Scientist: The target is a DUF1795 domain-containing protein from Pirellulaceae.

Target sequence: MPATFDEFGLRFLYPDNWTSVVDEEEAGNSATLQLPSGGFCSIVRDQSQNLDEQLVDEIRDAIIAEYNEVESEILPIDQFFDNGLAVDLKFYYLDLLVMLRTIVTRIAGQRFVIQIQSESRDFDANEMVFAAILKQLRECDPSDE

Starting minibinder: DDDDAANEAKDAKQSPLTRRWLRLQRRIARARVRARESGFAERARAFAGRYKEFVREVDREVARAEREGDGGRTVTDIRGEVAERWVRQ

Structure prediction before any mutation:
Amino acid sequence: MPATFDEFGLRFLYPDNWTSVVDEEEAGNSATLQLPSGGFCSIVRDQSQNLDEQLVDEIRDAIIAEYNEVESEILPIDQFFDNGLAVDLKFYYLDLLVMLRTIVTRIAGQRFVIQIQSESRDFDANEMVFAAILKQLRECDPSDE
Amino acid sequence: DDDDAANEAKDAKQSPLTRRWLRLQRRIARARVRARESGFAERARAFAGRYKEFVREVDREVARAEREGDGGRTVTDIRGEVAERWVRQ
């Protein structure tokens, strides 16, 4: 019934009606799960020298350059992980209110950028699924707890 | 598509992470936004319920391993074994 993600030393269950997509240009460092409604859950293993804030700021700036009325909110990271940075962005796209949650965190000594995006009502409807995925990701770090 | 070429030229100035996000965002734009699938919230709740059952099964297996003195398997090992059984069903 549930599907299994198993990449980069990360393992979690997710709904089997989501589609796993591999980006060949970023094979080995990134994976995307597509929701049936058009949203996505993206996981990138980031090996750059950028600060966590620089990663988030770059994405925020690109969105602000393209879309009007972008709302930004920094979330307490301890809602999700022991370390890192979490930012929500809301913006209008094709008359849909879109929610993008970006989390930068370290799991088992590797830095990941996790992005969860969908139309806001879909985001609300899937909040329990997103929480389950993030909790499973947090549990992939055996040395930290 | 002419929009693809313009997007690629614009994207060339962005970091790899930002270019990835832009590609994913534009994929949504090119796929027509579908009407919300019937039963989407129900399917999310069904998965959440199944996940709770999975967590309970892992907890039971950990307790059994502790009771039987099985020091060769960690909690992570047990979780992986349970996950594999669930996927094969």
């Amino acid at each position: 019934m549930p599907a299994t993600f198993d990449e980069f030393g990360l393992r979690f269950l997710y709904p089997d009606n989501w589609t796993s997509v591999v980006d060949e240009e970023e094979a080995g460092n990134s994976a995307t799960l597509q929701l049936p409604s058009g949203g996505f859950c993206s996981i990138v293993r980031d090996q750059s020298q950028n600060l966590d804030e620089q990663l988030v700021d770059e994405i925020r700036d690109a969105i602000i350059a393209e879309y009007n009325e972008v709302e930004s909110e920094i979330l307490p990271i301890d809602q999700f992980f022991d370390n890192g940075l979490a930012v929500d962005l809301k913006f209008y796209y094709l008359d849909l209110l879109v929610m993008l949650r970006t989390i930068v965190t370290r799991i088992a000594g590797q830095r990941f950028v996790i992005q969860i995006q969908s139309e806001s009502r879909d985001f609300d409807a899937n909040e329990m699924v997103f929480a389950a995925i993030l909790k499973q990701l947090r549990e992939c770090d055996p040395s930290d707890e | 598509d002419d929009d693809d070429a313009a997007n690629e030229a614009k994207d060339a100035k962005q970091s790899p992470l930002t270019r990835r996000w832009l590609r994913l965002q534009r994929r949504i734009a090119r796929a027509r936004v579908r009407a919300r699938e019937s039963g989407f919230a129900e399917r999310a709740r069904a998965f959440a319920g199944r996940y709770k059952e999975f967590v309970r099964e892992v907890d039971r297996e950990v307790a059994r391993a502790e009771r039987e003195g099985d020091g060769g398997r960690t909690v992570t090992d047990i979780r992986g074994e349970v996950a594999e059984r669930w996927v094969r069903q």

Colleague: Every structure and outcome here is a computed prediction, not a laboratory measurement.

Scientist: With the starting binder as the reference, is A48K+R50M bad news for predicted binding?

Colleague: Yes, it's bad news. Binder A48 rests against target M128, while binder R50 only grazes target M1. Lysine may suit that nonpolar contact poorly, but the mutant has no reliable pose, and either mutation could be responsible.

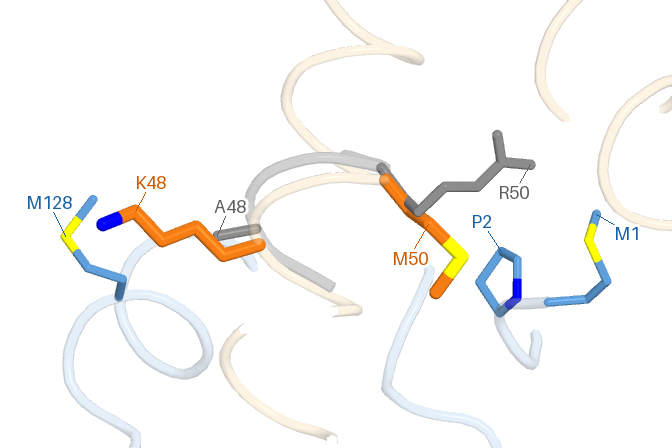
A48K+R50M near target M1, P2 and M128, with old side chains gray, new ones orange and target residues blue. Throughout, dashed lines are the polar contacts of just the one model drawn; the description keeps to bonds found in a majority of the models.

Scientist: Is G49R+Y51F a gain-of-affinity pair in the predictions?

Colleague: No, it reduces predicted affinity. Binder G49 has no consistent partner, whereas Y51 lies against A132 and Q136 on a target helix. The mutant's placement is uncertain, and this pair cannot separate adding arginine from removing a hydroxyl.

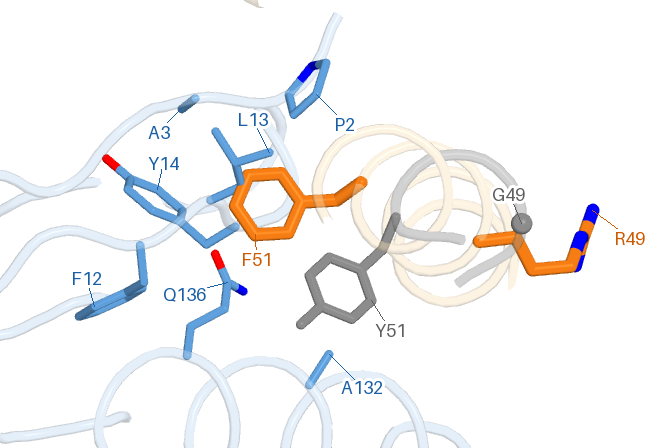
G49R+Y51F overlaid on the reference pose, near target L13, A132 and Q136.

Scientist: Is modelled binding diminished in the Q25S mutant?

Colleague: No, it is about the same, so the reference stays. Q25, in binder helix 2, hydrogen-bonds to target Y67 and Q117 and touches F91. The shorter serine keeps only the Q117 bond. New contacts may compensate: binder T18 bonds to target E58, and binder W21 meets target Q115.

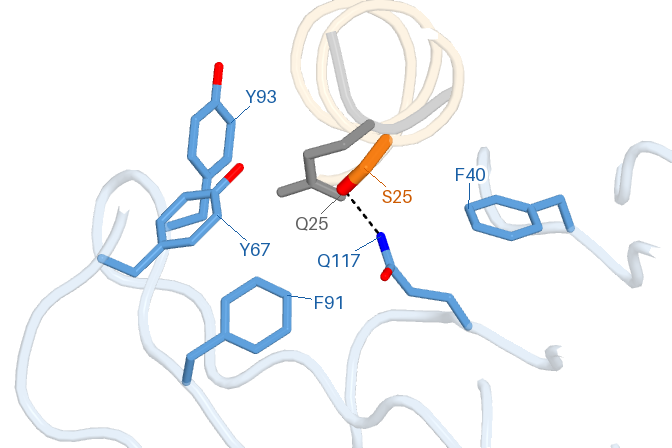
Q25S with target Y67, F91 and Q117.

Scientist: Is Y51F alone predicted to strengthen or weaken binding?

Colleague: It is predicted to weaken it. Phenylalanine retains the ring that meets target A132 and Q136 in the reference, so the hydroxyl appears to matter. The starting contacts don't show why.

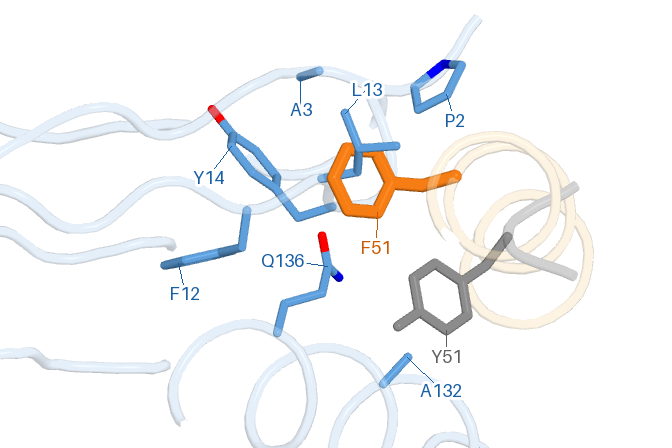
Y51F overlaid on the reference pose, near target Y14, A132 and Q136.

Scientist: Is A44L bad news for computed binding?

Colleague: Yes, very bad news. A44, in binder helix 3, sits against target N126. Leucine probably overfills a space suited to a methyl group, though there is no dependable mutant structure to confirm that.

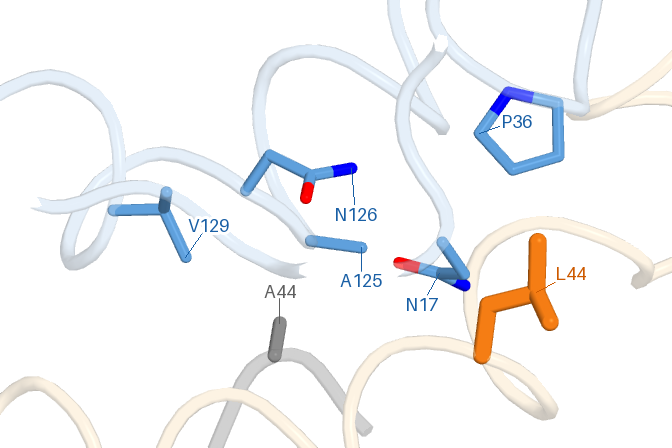
A44L overlaid on the reference pose, near target P36, N126 and V129.

Scientist: Does W21Q+I28Y+T76F bring a predicted gain of affinity?

Colleague: No, predicted affinity falls. Binder W21 nestles among target I63, F91 and L100 and hydrogen-bonds to Q117. Binder I28 covers target G38 and F40, while binder T76 brushes target P142. Losing a large ring from a hydrophobic patch is plausibly costly, but the mutant's pose is unresolved and no mutation is isolated.

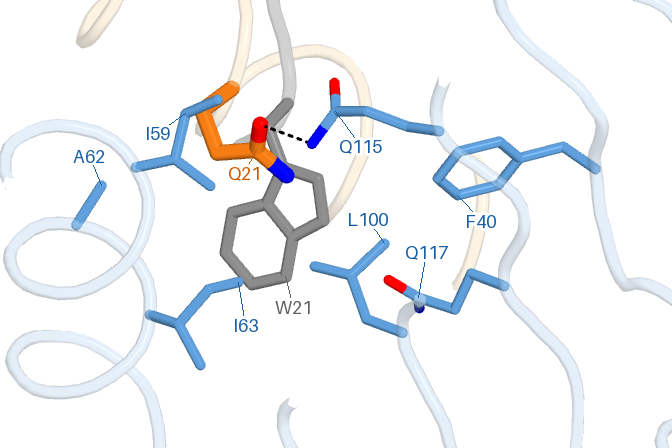
W21Q with target I63, L100 and Q117.

Scientist: Is predicted binding diminished in L17V+A41M+F47Y?

Colleague: Yes, diminished. Binder L17 contacts target V44, L55, I59 and V113, and binder F47 meets target P2, L13, Y14, P15 and V129. Binder A41 hardly reaches target A125. Valine could underfill the first patch, or tyrosine's hydroxyl disturb the second, but without a trustworthy pose these are guesses.

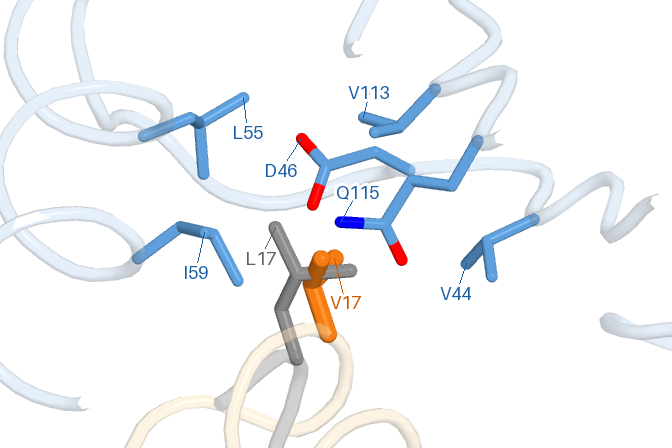
L17V with target V44, L55, I59 and V113.

Scientist: Is R43Y expected to strengthen or weaken binding?

Colleague: It is expected to weaken it greatly. Binder R43 only skims target N17, and the mutant cannot be placed reliably, so the contacts don't explain the loss.

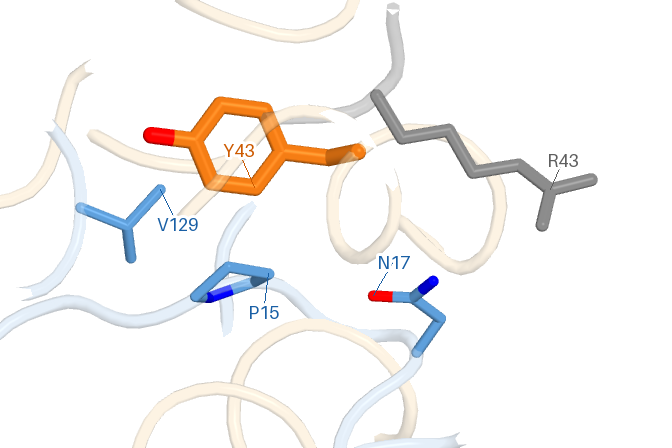
R43Y overlaid on the reference pose, near target P15, N17 and V129.

Scientist: Is Y51R+T76F+G80Y bad news for modelled binding?

Colleague: Yes, it fares far worse. The binder loses the tyrosine facing target A132 and Q136, and gains bulky rings where T76 and G80 scarcely meet target P142 and R11. Given Y51F, the lost tyrosine probably contributes, but the new arrangement is unclear.

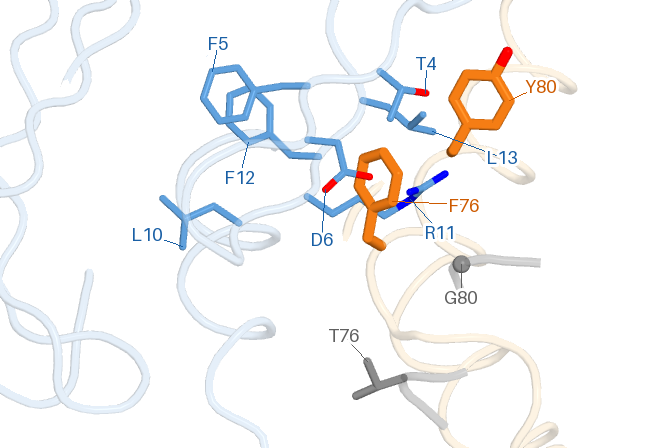
T76F and G80Y overlaid on the reference pose, near target R11 and L13.

Scientist: Does F47Y+Y51M raise computed affinity?

Colleague: No, it lowers it sharply. Both mutations alter helix 3 aromatics, which together span target residues including L13, P15, V129 and A132. Disturbed packing is a reasonable inference, although no convincing pose emerges.

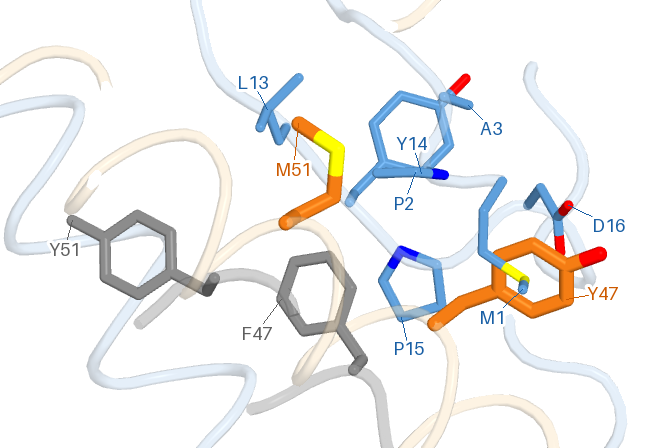
F47Y+Y51M overlaid on the reference pose, near target P2, L13 and P15.

Scientist: Is predicted binding diminished in V87I?

Colleague: Yes, greatly diminished. V87, in binder helix 4, makes only glancing contact with target T4. The mutant's position is uncertain, and the contacts don't explain why one extra carbon costs so much.

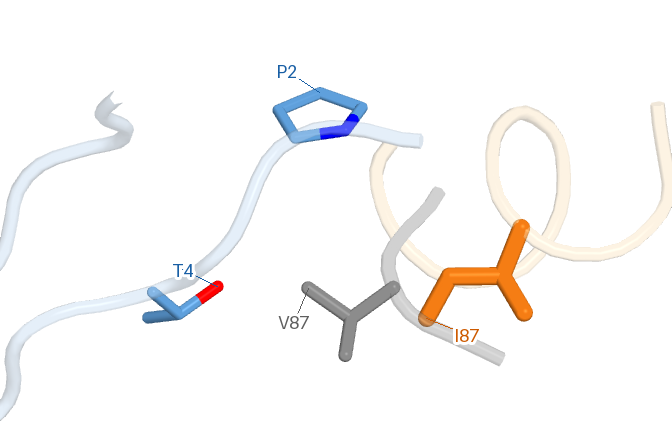
V87I overlaid on the reference pose, near target P2 and T4.

Scientist: Is F40I+R43K+V87L predicted to strengthen or weaken binding?

Colleague: It is predicted to weaken it. Binder F40 lies across target P36, S37, D122 and N126, while binder R43 and V87 are peripheral. Isoleucine may cover less surface, but no clear pose supports that, and both other positions are sensitive to single mutations.

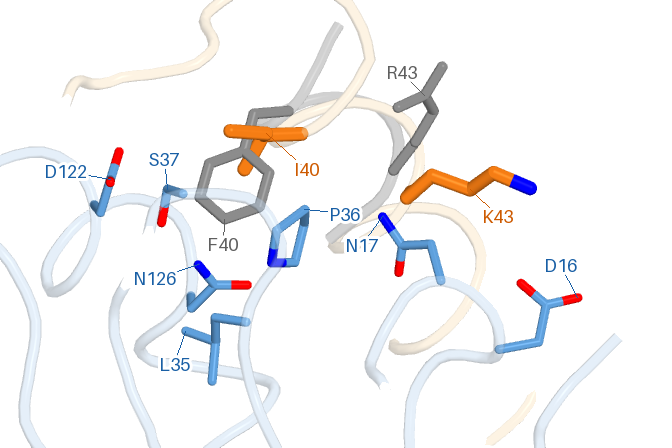
Binder F40I and R43K with target N17, P36 and N126.

Scientist: Is R20F bad news for predicted binding?

Colleague: Yes, it is. Binder R20 forms a salt bridge with target D23 and hydrogen-bonds to S30, T32, S42 and the A31 backbone. Phenylalanine can supply none of those bonds, which likely explains the loss, though its own placement is unsettled.

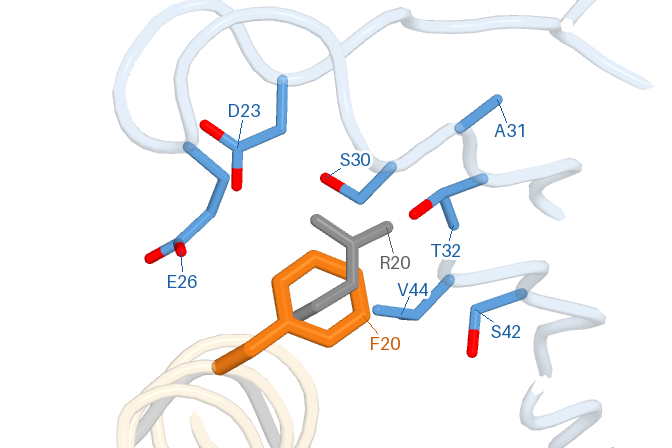
R20F with target D23, S30, T32 and S42.

Scientist: Is Q14Y+V87R a gain-of-affinity pair in the predictions?

Colleague: Yes, predicted affinity improves, and this becomes the reference. In a binder loop, Q14 just grazes target A62, whereas Y14 lies against E58 and A62. Binder R87 reaches target M1. The pose shifts too: binder T18 and L22 engage target E58 and A62, while binder F40 leaves target S37 and D122, and binder F47 leaves target P2. Broader coverage of the target helix may help, but neither mutation can take sole credit.

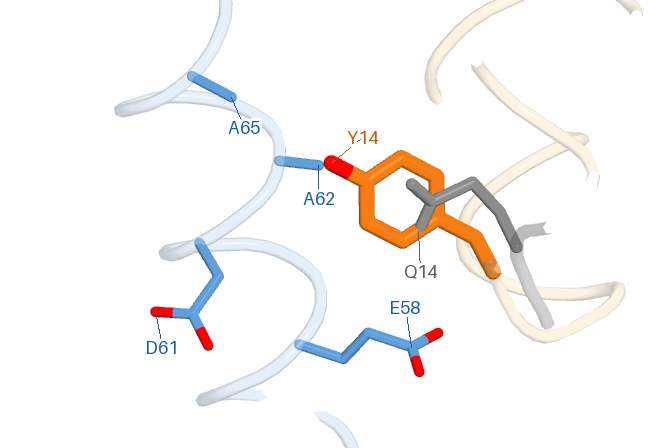
Q14Y with target E58 and A62.

Scientist: Is modelled binding diminished when W21F is added?

Colleague: No, it is essentially undiminished, and the reference keeps W21. Phenylalanine holds on to target I63 and L100, trading F91 and the Q117 hydrogen bond for target F40, I59 and Q115. That suggests hydrophobic filling matters more here than that bond.

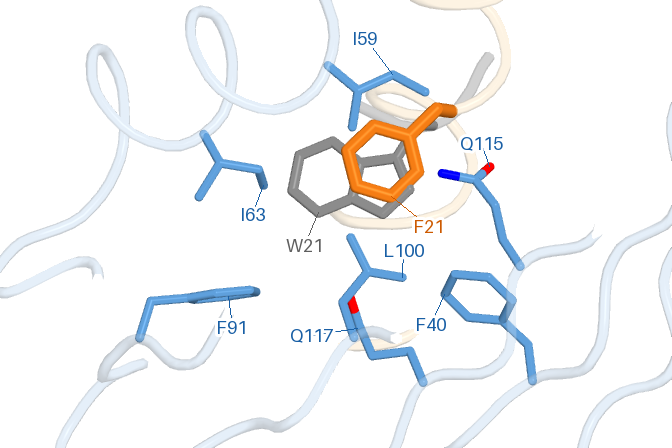
W21F with target F40, I59, I63 and L100.

Scientist: Is R32M predicted to strengthen or weaken binding?

Colleague: It is predicted to strengthen it, and joins the reference. In binder helix 2, R32 leans on target L96, while M32 settles against G38, V98 and E119. A flexible, uncharged chain may fit this partly nonpolar spot better. Binder V33 and A35 also pick up target Y93 and S37, although binder R20 loses its bond to target A31.

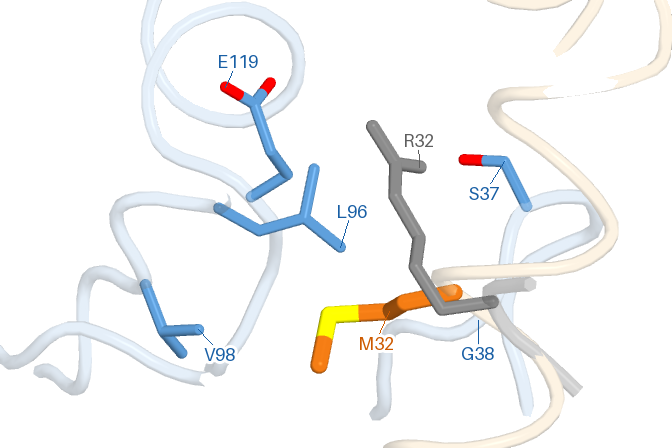
R32M with target G38, L96, V98 and E119.

Scientist: Is I28S+F40E+G80E bad news for predicted binding?

Colleague: No, it's good news, and all three carry forward. Binder I28 rests on target Q34, G38, G39 and F40; serine keeps the F40 contact and hydrogen-bonds to Q117 and the G38 backbone. Binder F40 and G80 lack steady partners in the reference, but E40 touches target P36 and E80 forms a salt bridge with target R11. Binder W21 also repacks. The new polar pairings may drive the gain, though their shares are unknown.

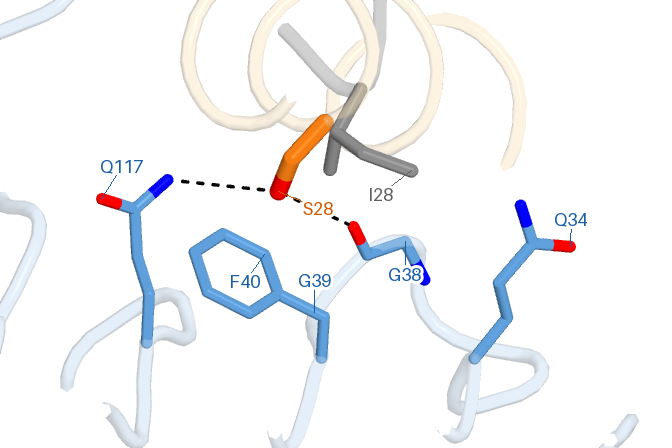
I28S with target G38, F40 and Q117.

Scientist: Which design is best overall?

Colleague: The one carrying Q14Y+I28S+R32M+F40E+G80E+V87R. It has a confidently modelled interface and is predicted to bind far better than the start.

Its sequence: DDDDAANEAKDAKYSPLTRRWLRLQRRSARAMVRARESGEAERARAFAGRYKEFVREVDREVARAEREGDGGRTVTDIREEVAERWRRQ

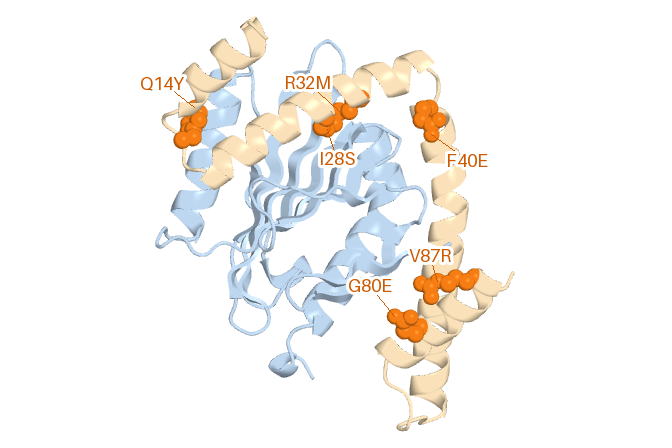
The final complex, with the target pale blue, the binder pale orange and side chains differing from the start as orange spheres.

Scientist: What does this target want from a binder?

Colleague: Along binder helix 2, the predictions favor arginine at 20 for target D23 and nearby hydroxyls, an aromatic at 21 for target I63 and L100, and methionine at 32 beside target V98. Binder L17 covers another hydrophobic patch, and position 25 accepts glutamine or serine. They also favor tyrosine at 51, which in the final pose hydrogen-bonds to the backbone of target L13 and Y14.

Binder Y14 and R87 are favored as a pair, and S28, E40 and E80 as a group. The predictions argue against stripping the polar groups from binder 20 or 51 and, at least in the starting pose, against leucine at 44, tyrosine at 43 or isoleucine at 87.